The target was the solute-binding protein family 3/N-terminal domain-containing protein from Thalassospira.

Target sequence: MQLAGLEDAIGREVGEKLEHIFVGHDPCLSVQYMPASRSETMLLSGQIDGDFPRLPEFAPYVGGKAVMVPVPLISGDGMLVTSDPTITSIDDLGAVTLGLRRGTKWSLEASGAHINRIFLPSYDIVVDMFLRGRLDAFLIESNNLRQYEAQLVFATRTLVRHGRAYLWLAKKNEKYLPEITRVLNQSDFQALDIYDR

Starting binder: MAFTEEDIRRIREAERRYVAEEFPDLPPELAQRLLDRQERIYRENSEDIWRGRVDPNDLLRKFAEAVANGASPEELLRVINS

Predicted structure:
Amino acid sequence: MQLAGLEDAIGREVGEKLEHIFVGHDPCLSVQYMPASRSETMLLSGQIDGDFPRLPEFAPYVGGKAVMVPVPLISGDGMLVTSDPTITSIDDLGAVTLGLRRGTKWSLEASGAHINRIFLPSYDIVVDMFLRGRLDAFLIESNNLRQYEAQLVFATRTLVRHGRAYLWLAKKNEKYLPEITRVLNQSDFQALDIYDR
Amino acid sequence: MAFTEEDIRRIREAERRYVAEEFPDLPPELAQRLLDRQERIYRENSEDIWRGRVDPNDLLRKFAEAVANGASPEELLRVINS
């Protein structure tokens, strides 16, 4: 079974894990890396056996010509943490001070240049400054937020980014869906958390 | 509004940990100069950083690129002083 994988660092990491997990299985998996527009075209024409990673929102575009394998390959939850419970979105921040971890791509993409964004070296200093009242809000991944939960009981959390991306199989390969799902589950496959990078 | 002296001290400590993790083979004298320069950026641009007008990441980004490209200690020092 030949899959189309997204040709970027994350796509390659996921593709290598898939190839490794399925060594010696029927079907075995191999990955050809390509841009997303090319992989969509090939999937819909039946020229490739599957495509990854794709959001569930891919469903209307495939029109029943592909099926989703319901095991996340990529996962991410981005949280807004605020002292003011009336702030429930990034766009509601106005003139407040937003703390971001420096070099965190999703946080930069989720917030606009019109927001007072303070770039800090680590989440430890972001949380520290928030607790000292120097920040009104900050962005953090849910996985990283867990280590600070005891200190943040007073704060409001809002999910501002949510993403799960999956393997999609061409319809002709739907018969392999149960086996592929079983192998992924038995391997205890852990979705790549792209927001923790 | 701007960073306080306490903010700068706490940021400096977080920067030390960041530099140690990202550049584990960096000679201590270069690490110290990098940290001193980064601290000056926060101090000299305090209000502009606080208002999001200046990105304090530019030095560390350029430095990381130079390390990845195999820059010599002399080249790294020039990046720090740029």
């Amino acid at each position: 079974m030949q899959l189309a994988g997204l040709e970027d660092a994350i796509g390659r990491e996921v593709g290598e894990k898939l190839e490794h997990i399925f060594v010696g299985h029927d079907p075995c998996l191999s990955v050809q890396y390509m841009p997303a527009s090319r992989s969509e075209t090939m999937l819909l024409s039946g020229q490739i056996d599957g495509d990854f990673p794709r959001l569930p929102e891919f469903a209307p575009y495939v029109g029943g010509k592909a099926v989703m394998v319901p095991v996340p390959l990529i996962s991410g939850d981005g949280m807004l943490v605020t002292s003011d419970p009336t702030i429930t979105s990034i766009d509601d921040l106005g003139a407040v001070t937003l703390g971001l971890r420096r070099g965190t791509k999703w946080s930069l993409e989720a917030s606009g240049a019109h927001i007072n964004r303070i770039f800090l070296p680590s989440y430890d200093i972001v949380v520290d400054m928030f607790l000292r009242g120097r920040l009104d809000a900050f962005l953090i991944e849910s996985n990283n937020l867990r280590q600070y939960e005891a200190q943040l009981v007073f704060a409001t959390r809002t999910l501002v980014r949510h993403g799960r991306a999956y393997l999609w199989l061409a319809k002709k390969n739907e018969k392999y869906l149960p086996e592929i799902t079983r192998v992924l589950n038995q391997s205890d496959f852990q979705a790549l958390d792209i927001y923790d990078r | 509004m701007a960073f306080t002296e306490e903010d700068i001290r706490r940021i400096r400590e977080a920067e030390r940990r960041y530099v140690a993790e990202e550049f584990p083979d960096l000679p201590p004298e270069l690490a110290q100069r990098l940290l001193d320069r980064q601290e000056r950026i926060y101090r000299e641009n305090s209000e502009d950083i606080w208002r999001g007008r200046v990105d304090p990441n530019d030095l560390l980004r350029k430095f990381a690129e130079a390390v990845a490209n195999g820059a010599s200690p002399e080249e790294l020092l020039r990046v720090i002083n740029s």

All structures and binding effects here were computed, not measured.

## Candidate 1

The substitutions were D7->E/N57->V. Binder D7, in helix 1, formed salt bridges with target R132 and R134; binder loop residue N57 hydrogen-bonded to target R102. The candidate was likely a poorer binder than the starting baseline. Binder E7 touched target M129 but bridged only to R134, while the valine met target R102 and F119 without hydrogen bonding. Either lost polar contact could have mattered.

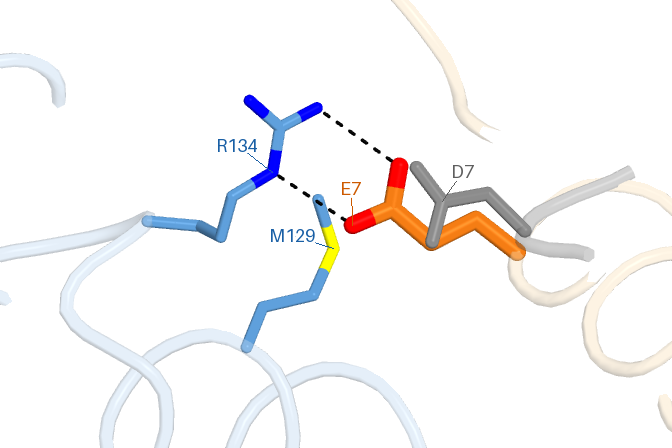
D7->E near target M129 and R134, with the old binder overlaid on the new pose (old side chain gray, new orange, target blue). Only one of the repeated predictions is pictured each time, with dashes for its possible hydrogen bonds; the text counts only contacts that most of the models share.

## Candidate 2

E15->V replaced a helix 1 glutamate that paired with target R102 and rested against P121. A loss in affinity was predicted. Valine kept the proline contact but could not form the salt bridge, a likely cause. Binder Y42 and N57 also lost hydrogen bonds to the target.

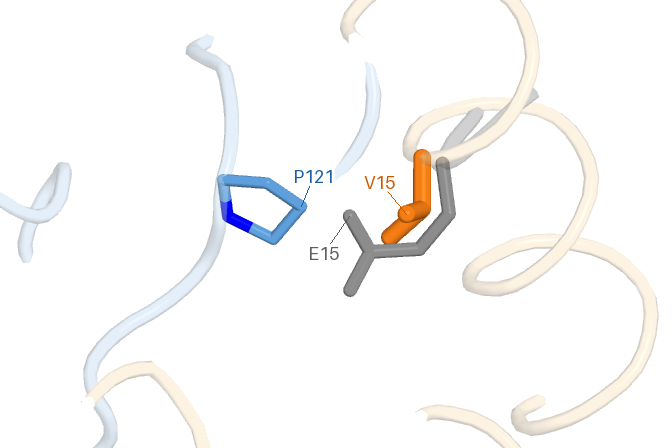
E15->V near target P121, with the old binder overlaid on the new pose.

## Candidate 3

L60->Y changed a helix 3 leucine that grazed target R102. The candidate was predicted to bind more strongly and became the baseline. The tyrosine packed against that arginine, binder Y18 gained contact with target R102 and P121, and binder I11 reached target M129. Aromatic rings suit arginine's flat charged group, which may have helped.

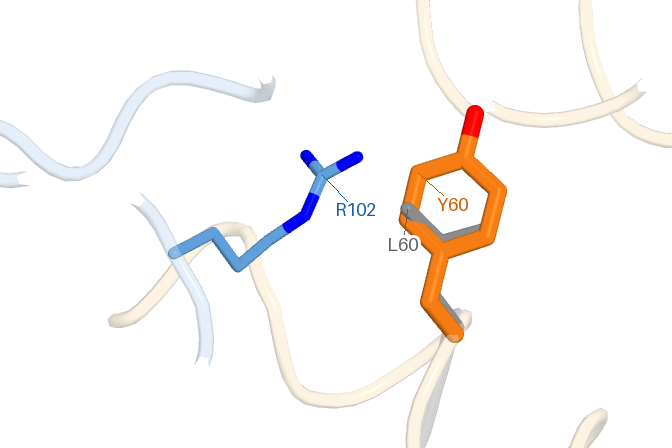
L60->Y near target R102, with the old binder overlaid on the new pose.

## Candidate 4

E15->Y/R51->L replaced the glutamate paired with target R102 and a helix 2 arginine that brushed target N116. The result was likely a far poorer binder than the baseline. The leucine still brushed target N116, while the tyrosine retained only target P121. The missing salt bridge was the likelier cause, though neither substitution was isolated.

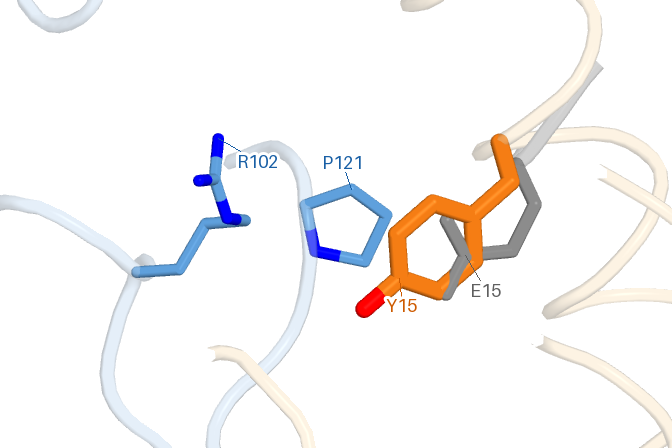
E15->Y with target R102 and P121.

## Candidate 5

F3->M/Y60->F changed a loop phenylalanine lying against target I118 and M129, and the tyrosine on target R102. Predicted affinity was about unchanged, and the baseline stayed. Methionine only skimmed target I118 and R134, while binder F60 kept the arginine contact. The tyrosine hydroxyl appeared dispensable, at least in this pairing.

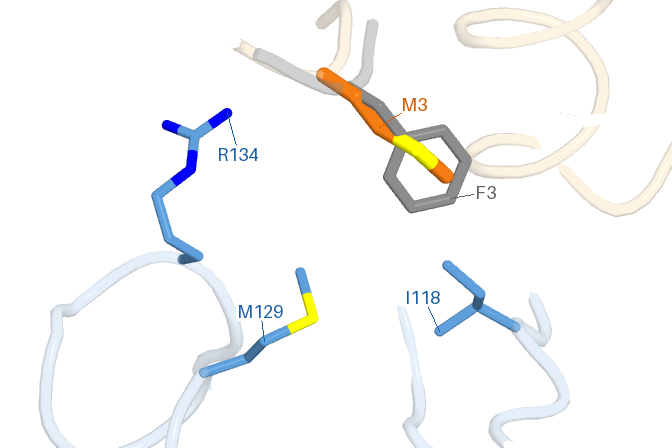
F3->M with target I118, M129 and R134.

## Candidate 6

I49->L altered a helix 2 residue in marginal contact with target R117 and I118. The candidate was expected to bind about as strongly as the baseline, which was retained. Leucine remained equally peripheral, probably explaining the tolerance, although binder Y18 lost contact with target R102.

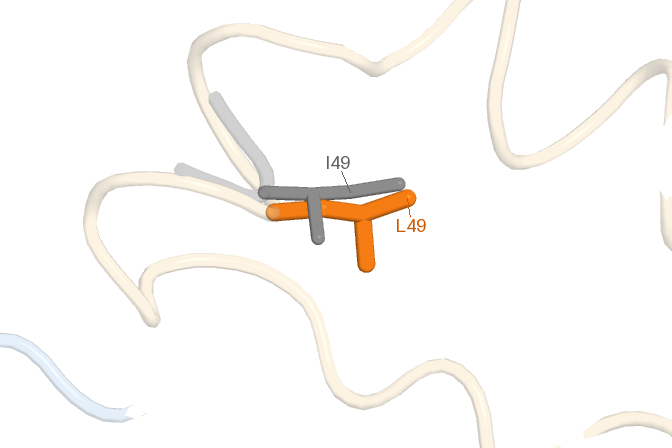
I49->L, with no target residue near enough to draw.

## Candidate 7

In E6->D/G52->E, the original helix 1 glutamate lightly touched target R132, and the loop glycine grazed target R117. This was likely a poorer binder than the baseline. Each new acid formed a salt bridge with its neighboring arginine, and binder E52 also hydrogen-bonded to the target R117 backbone. These added contacts did not explain the loss.

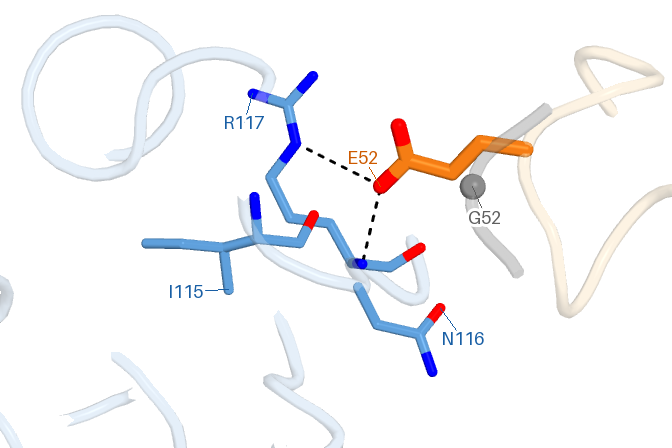
G52->E with target I115, N116 and R117.

## Candidate 8

E15->D shortened the acid contacting target R102 and P121. The calculation gave a loss in affinity. Aspartate preserved the salt bridge but no longer packed against the proline, suggesting that this position needed glutamate's length as well as its charge.

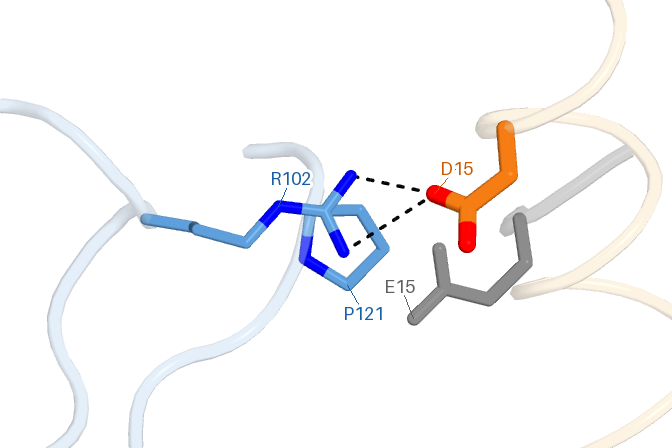
E15->D with target R102 and P121.

## Candidate 9

F3->Y added a hydroxyl to the loop ring resting on target I118 and M129. Predicted binding was far weaker than the baseline's. Tyrosine hydrogen-bonded to the target F119 backbone, but both it and binder I11 lost target M129. Accommodating the hydroxyl may have disturbed this nonpolar patch more than methionine's looser fit had.

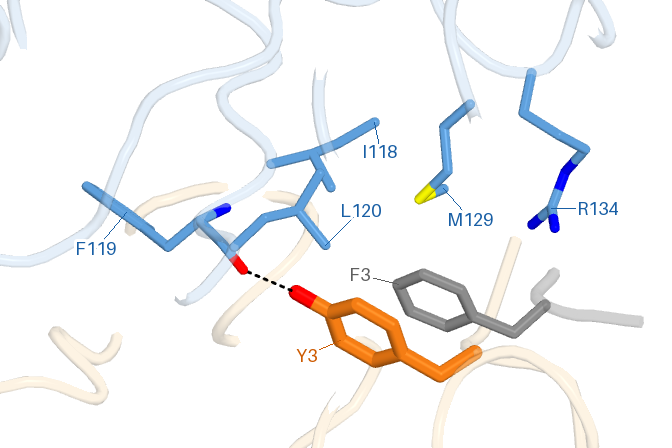
F3->Y with target I118, F119, L120, M129 and R134.

## Candidate 10

I11->Y replaced a helix 1 isoleucine nestled against target L120, I125 and M129. The candidate was likely a much poorer binder than the baseline. Tyrosine kept only target I125, the pose shifted, and binder A2 lost its backbone hydrogen bond to target R134. The ring was probably too bulky for the site.

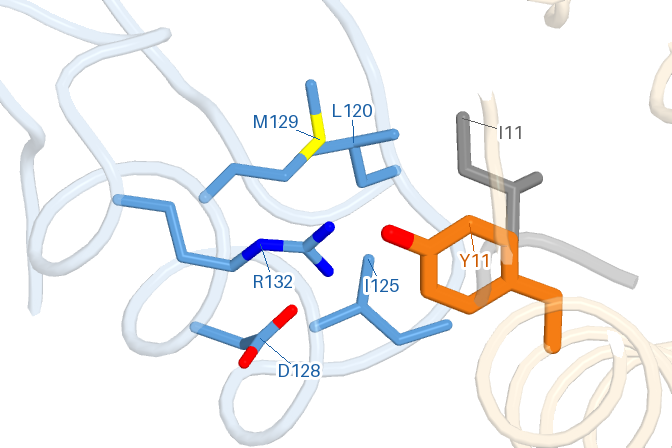
I11->Y with target L120, I125, D128, M129 and R132.

## Candidate 11

E21->Y changed a helix 1 glutamate that just reached target P35. A gain in affinity was predicted, and the substitution entered the baseline. Tyrosine lay against the proline and hydrogen-bonded to the backbone of target E7, plausibly turning a marginal position into an extra anchor.

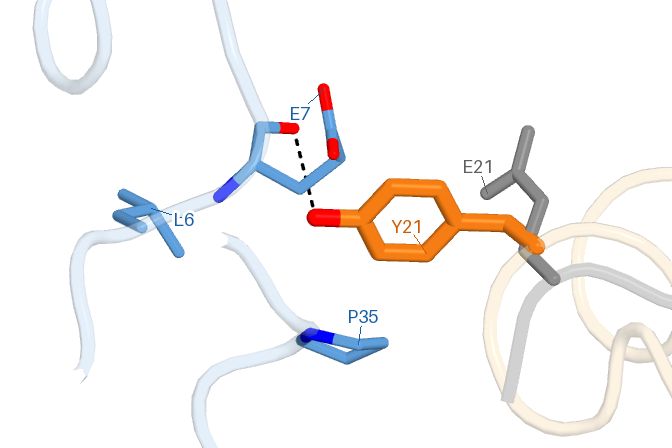
E21->Y with target L6, E7 and P35.

## Candidate 12

E15->V was repeated on the updated baseline, where the glutamate still contacted target R102 and P121. The candidate was modelled as binding far less strongly. Valine again kept only the proline. Binder Y18 lost both of those target residues, and binder Y21 lost its hydrogen bond, suggesting that the salt bridge helped seat this stretch of helix.

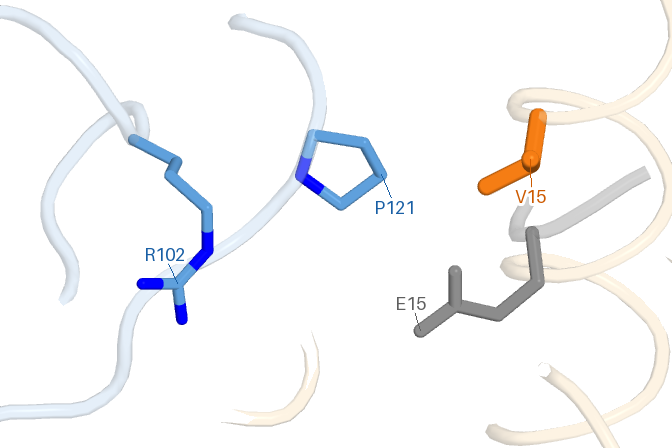
E15->V with target R102 and P121.

## Candidate 13

P56->K/Y60->L replaced a loop proline that grazed target F119 and returned the tyrosine on target R102 to leucine. The candidate was likely a better binder than the baseline, and both substitutions were carried forward. Lysine made no lasting target contact, leucine packed against target R102, and binder N57 lost its hydrogen bond to that arginine. The contacts left the gain unexplained. Since tyrosine had earlier outperformed leucine, the preference at binder position 60 may have depended on its surroundings.

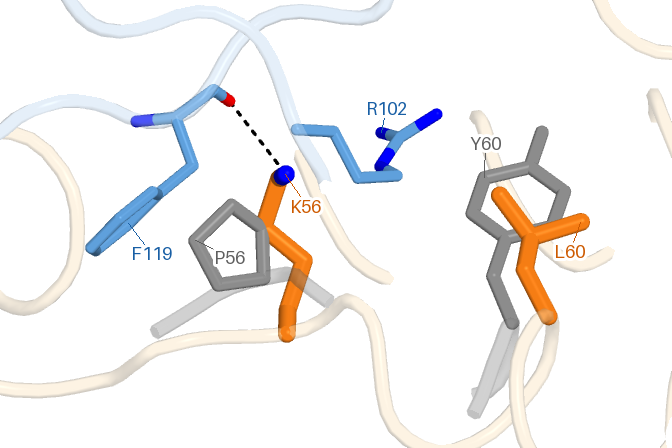
P56->K/Y60->L with target R102 and F119.

## Candidate 14

D55->E lengthened a loop acid with no persistent target contact. Computed affinity was essentially unchanged, and the baseline stood. Glutamate likewise stayed off the target, probably explaining the indifference. Binder V54 gained contact with target F119, while binder Y42 lost a hydrogen bond to target R102.

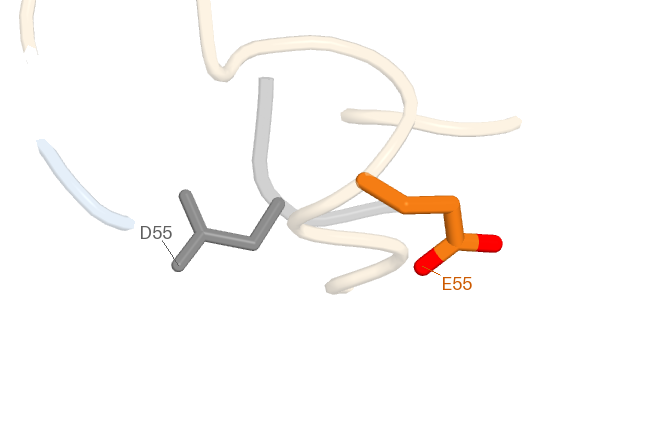
D55->E, with the old binder overlaid on the new pose and no target residue near enough to draw.

## Candidate 15

E22->D shortened a helix 1 glutamate that touched target P35 and hydrogen-bonded to S37. The candidate was predicted to bind far less strongly than the baseline. It could not be placed reliably on the target, so insufficient reach remained only a possible explanation.

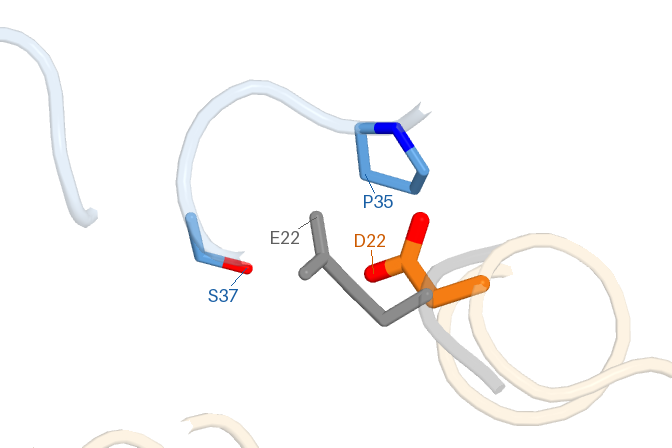
E22->D near target P35 and S37, with the candidate overlaid on the earlier pose.

## Candidate 16

Y18->F/W50->I changed a helix 1 tyrosine against target R102 and P121, and a helix 2 tryptophan spanning target I118, M129 and R134. This was likely a far poorer binder than the baseline. No dependable bound arrangement emerged. Losing tryptophan's broad surface was a plausible cause, but could not be separated from losing the tyrosine hydroxyl.

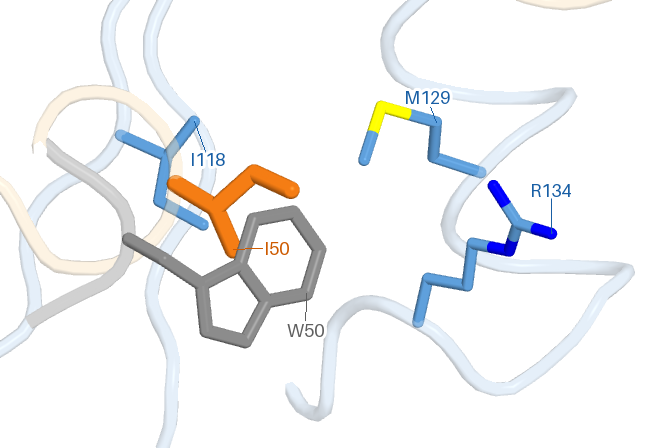
W50->I with target I118, M129 and R134.

## Candidate 17

A14->S/Y21->E altered two helix 1 residues: an alanine against target I125 and the tyrosine on target E7 and P35. A large loss in affinity was predicted. Serine kept the packing and added a hydrogen bond to target S122, but glutamate made no stable contact. Undoing the earlier tyrosine gain probably contributed, though serine may have too.

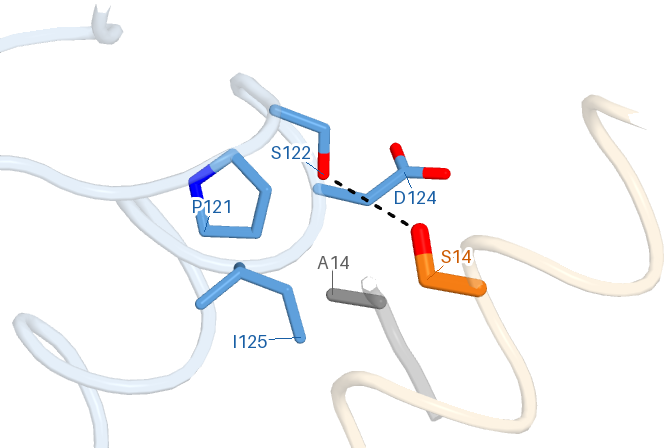
A14->S with target P121, S122, D124 and I125.

## Final design and target preferences

Candidate 13 was the best design, with a confidently modelled interface and far better predicted binding than the start. Its net substitutions were E21->Y/P56->K.

Final binder: MAFTEEDIRRIREAERRYVAYEFPDLPPELAQRLLDRQERIYRENSEDIWRGRVDKNDLLRKFAEAVANGASPEELLRVINS

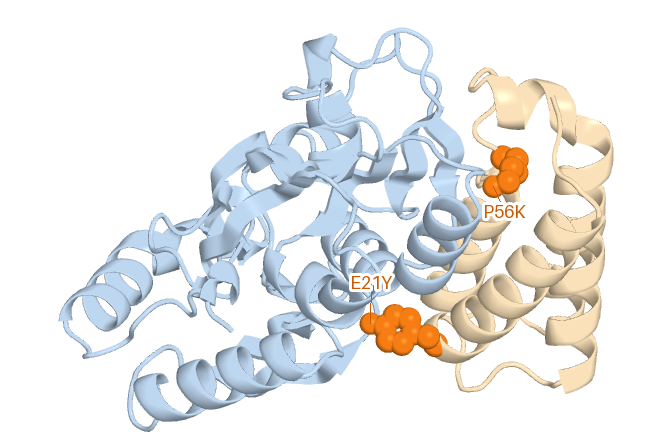
The final complex, with the target pale blue, the binder pale orange and side chains differing from the start as orange spheres.

The predictions favored hydrophobic cover over target I118, L120, I125 and M129, supplied by binder F3, I11, A14 and W50. Beside this patch, binder D7 paired with target R132 and R134, and binder R10 with target D128, though neither was varied alone.

At target R102 and P121, they favored glutamate at binder position 15 for both charge and reach, with binder Y18 alongside. Binder position 60 accommodated leucine or an aromatic ring. Around target E7, P35 and S37, they favored tyrosine at binder position 21 and glutamate at 22, each combining packing with a hydrogen bond.

The binder changes to avoid, by these predictions, were tyrosine at 3 or 11, loss of charge at 15, and shorter acids at 15 or 22. Positions 49 and 55 tolerated conservative substitutions, while extra salt bridges at the rim did not ensure better predicted binding.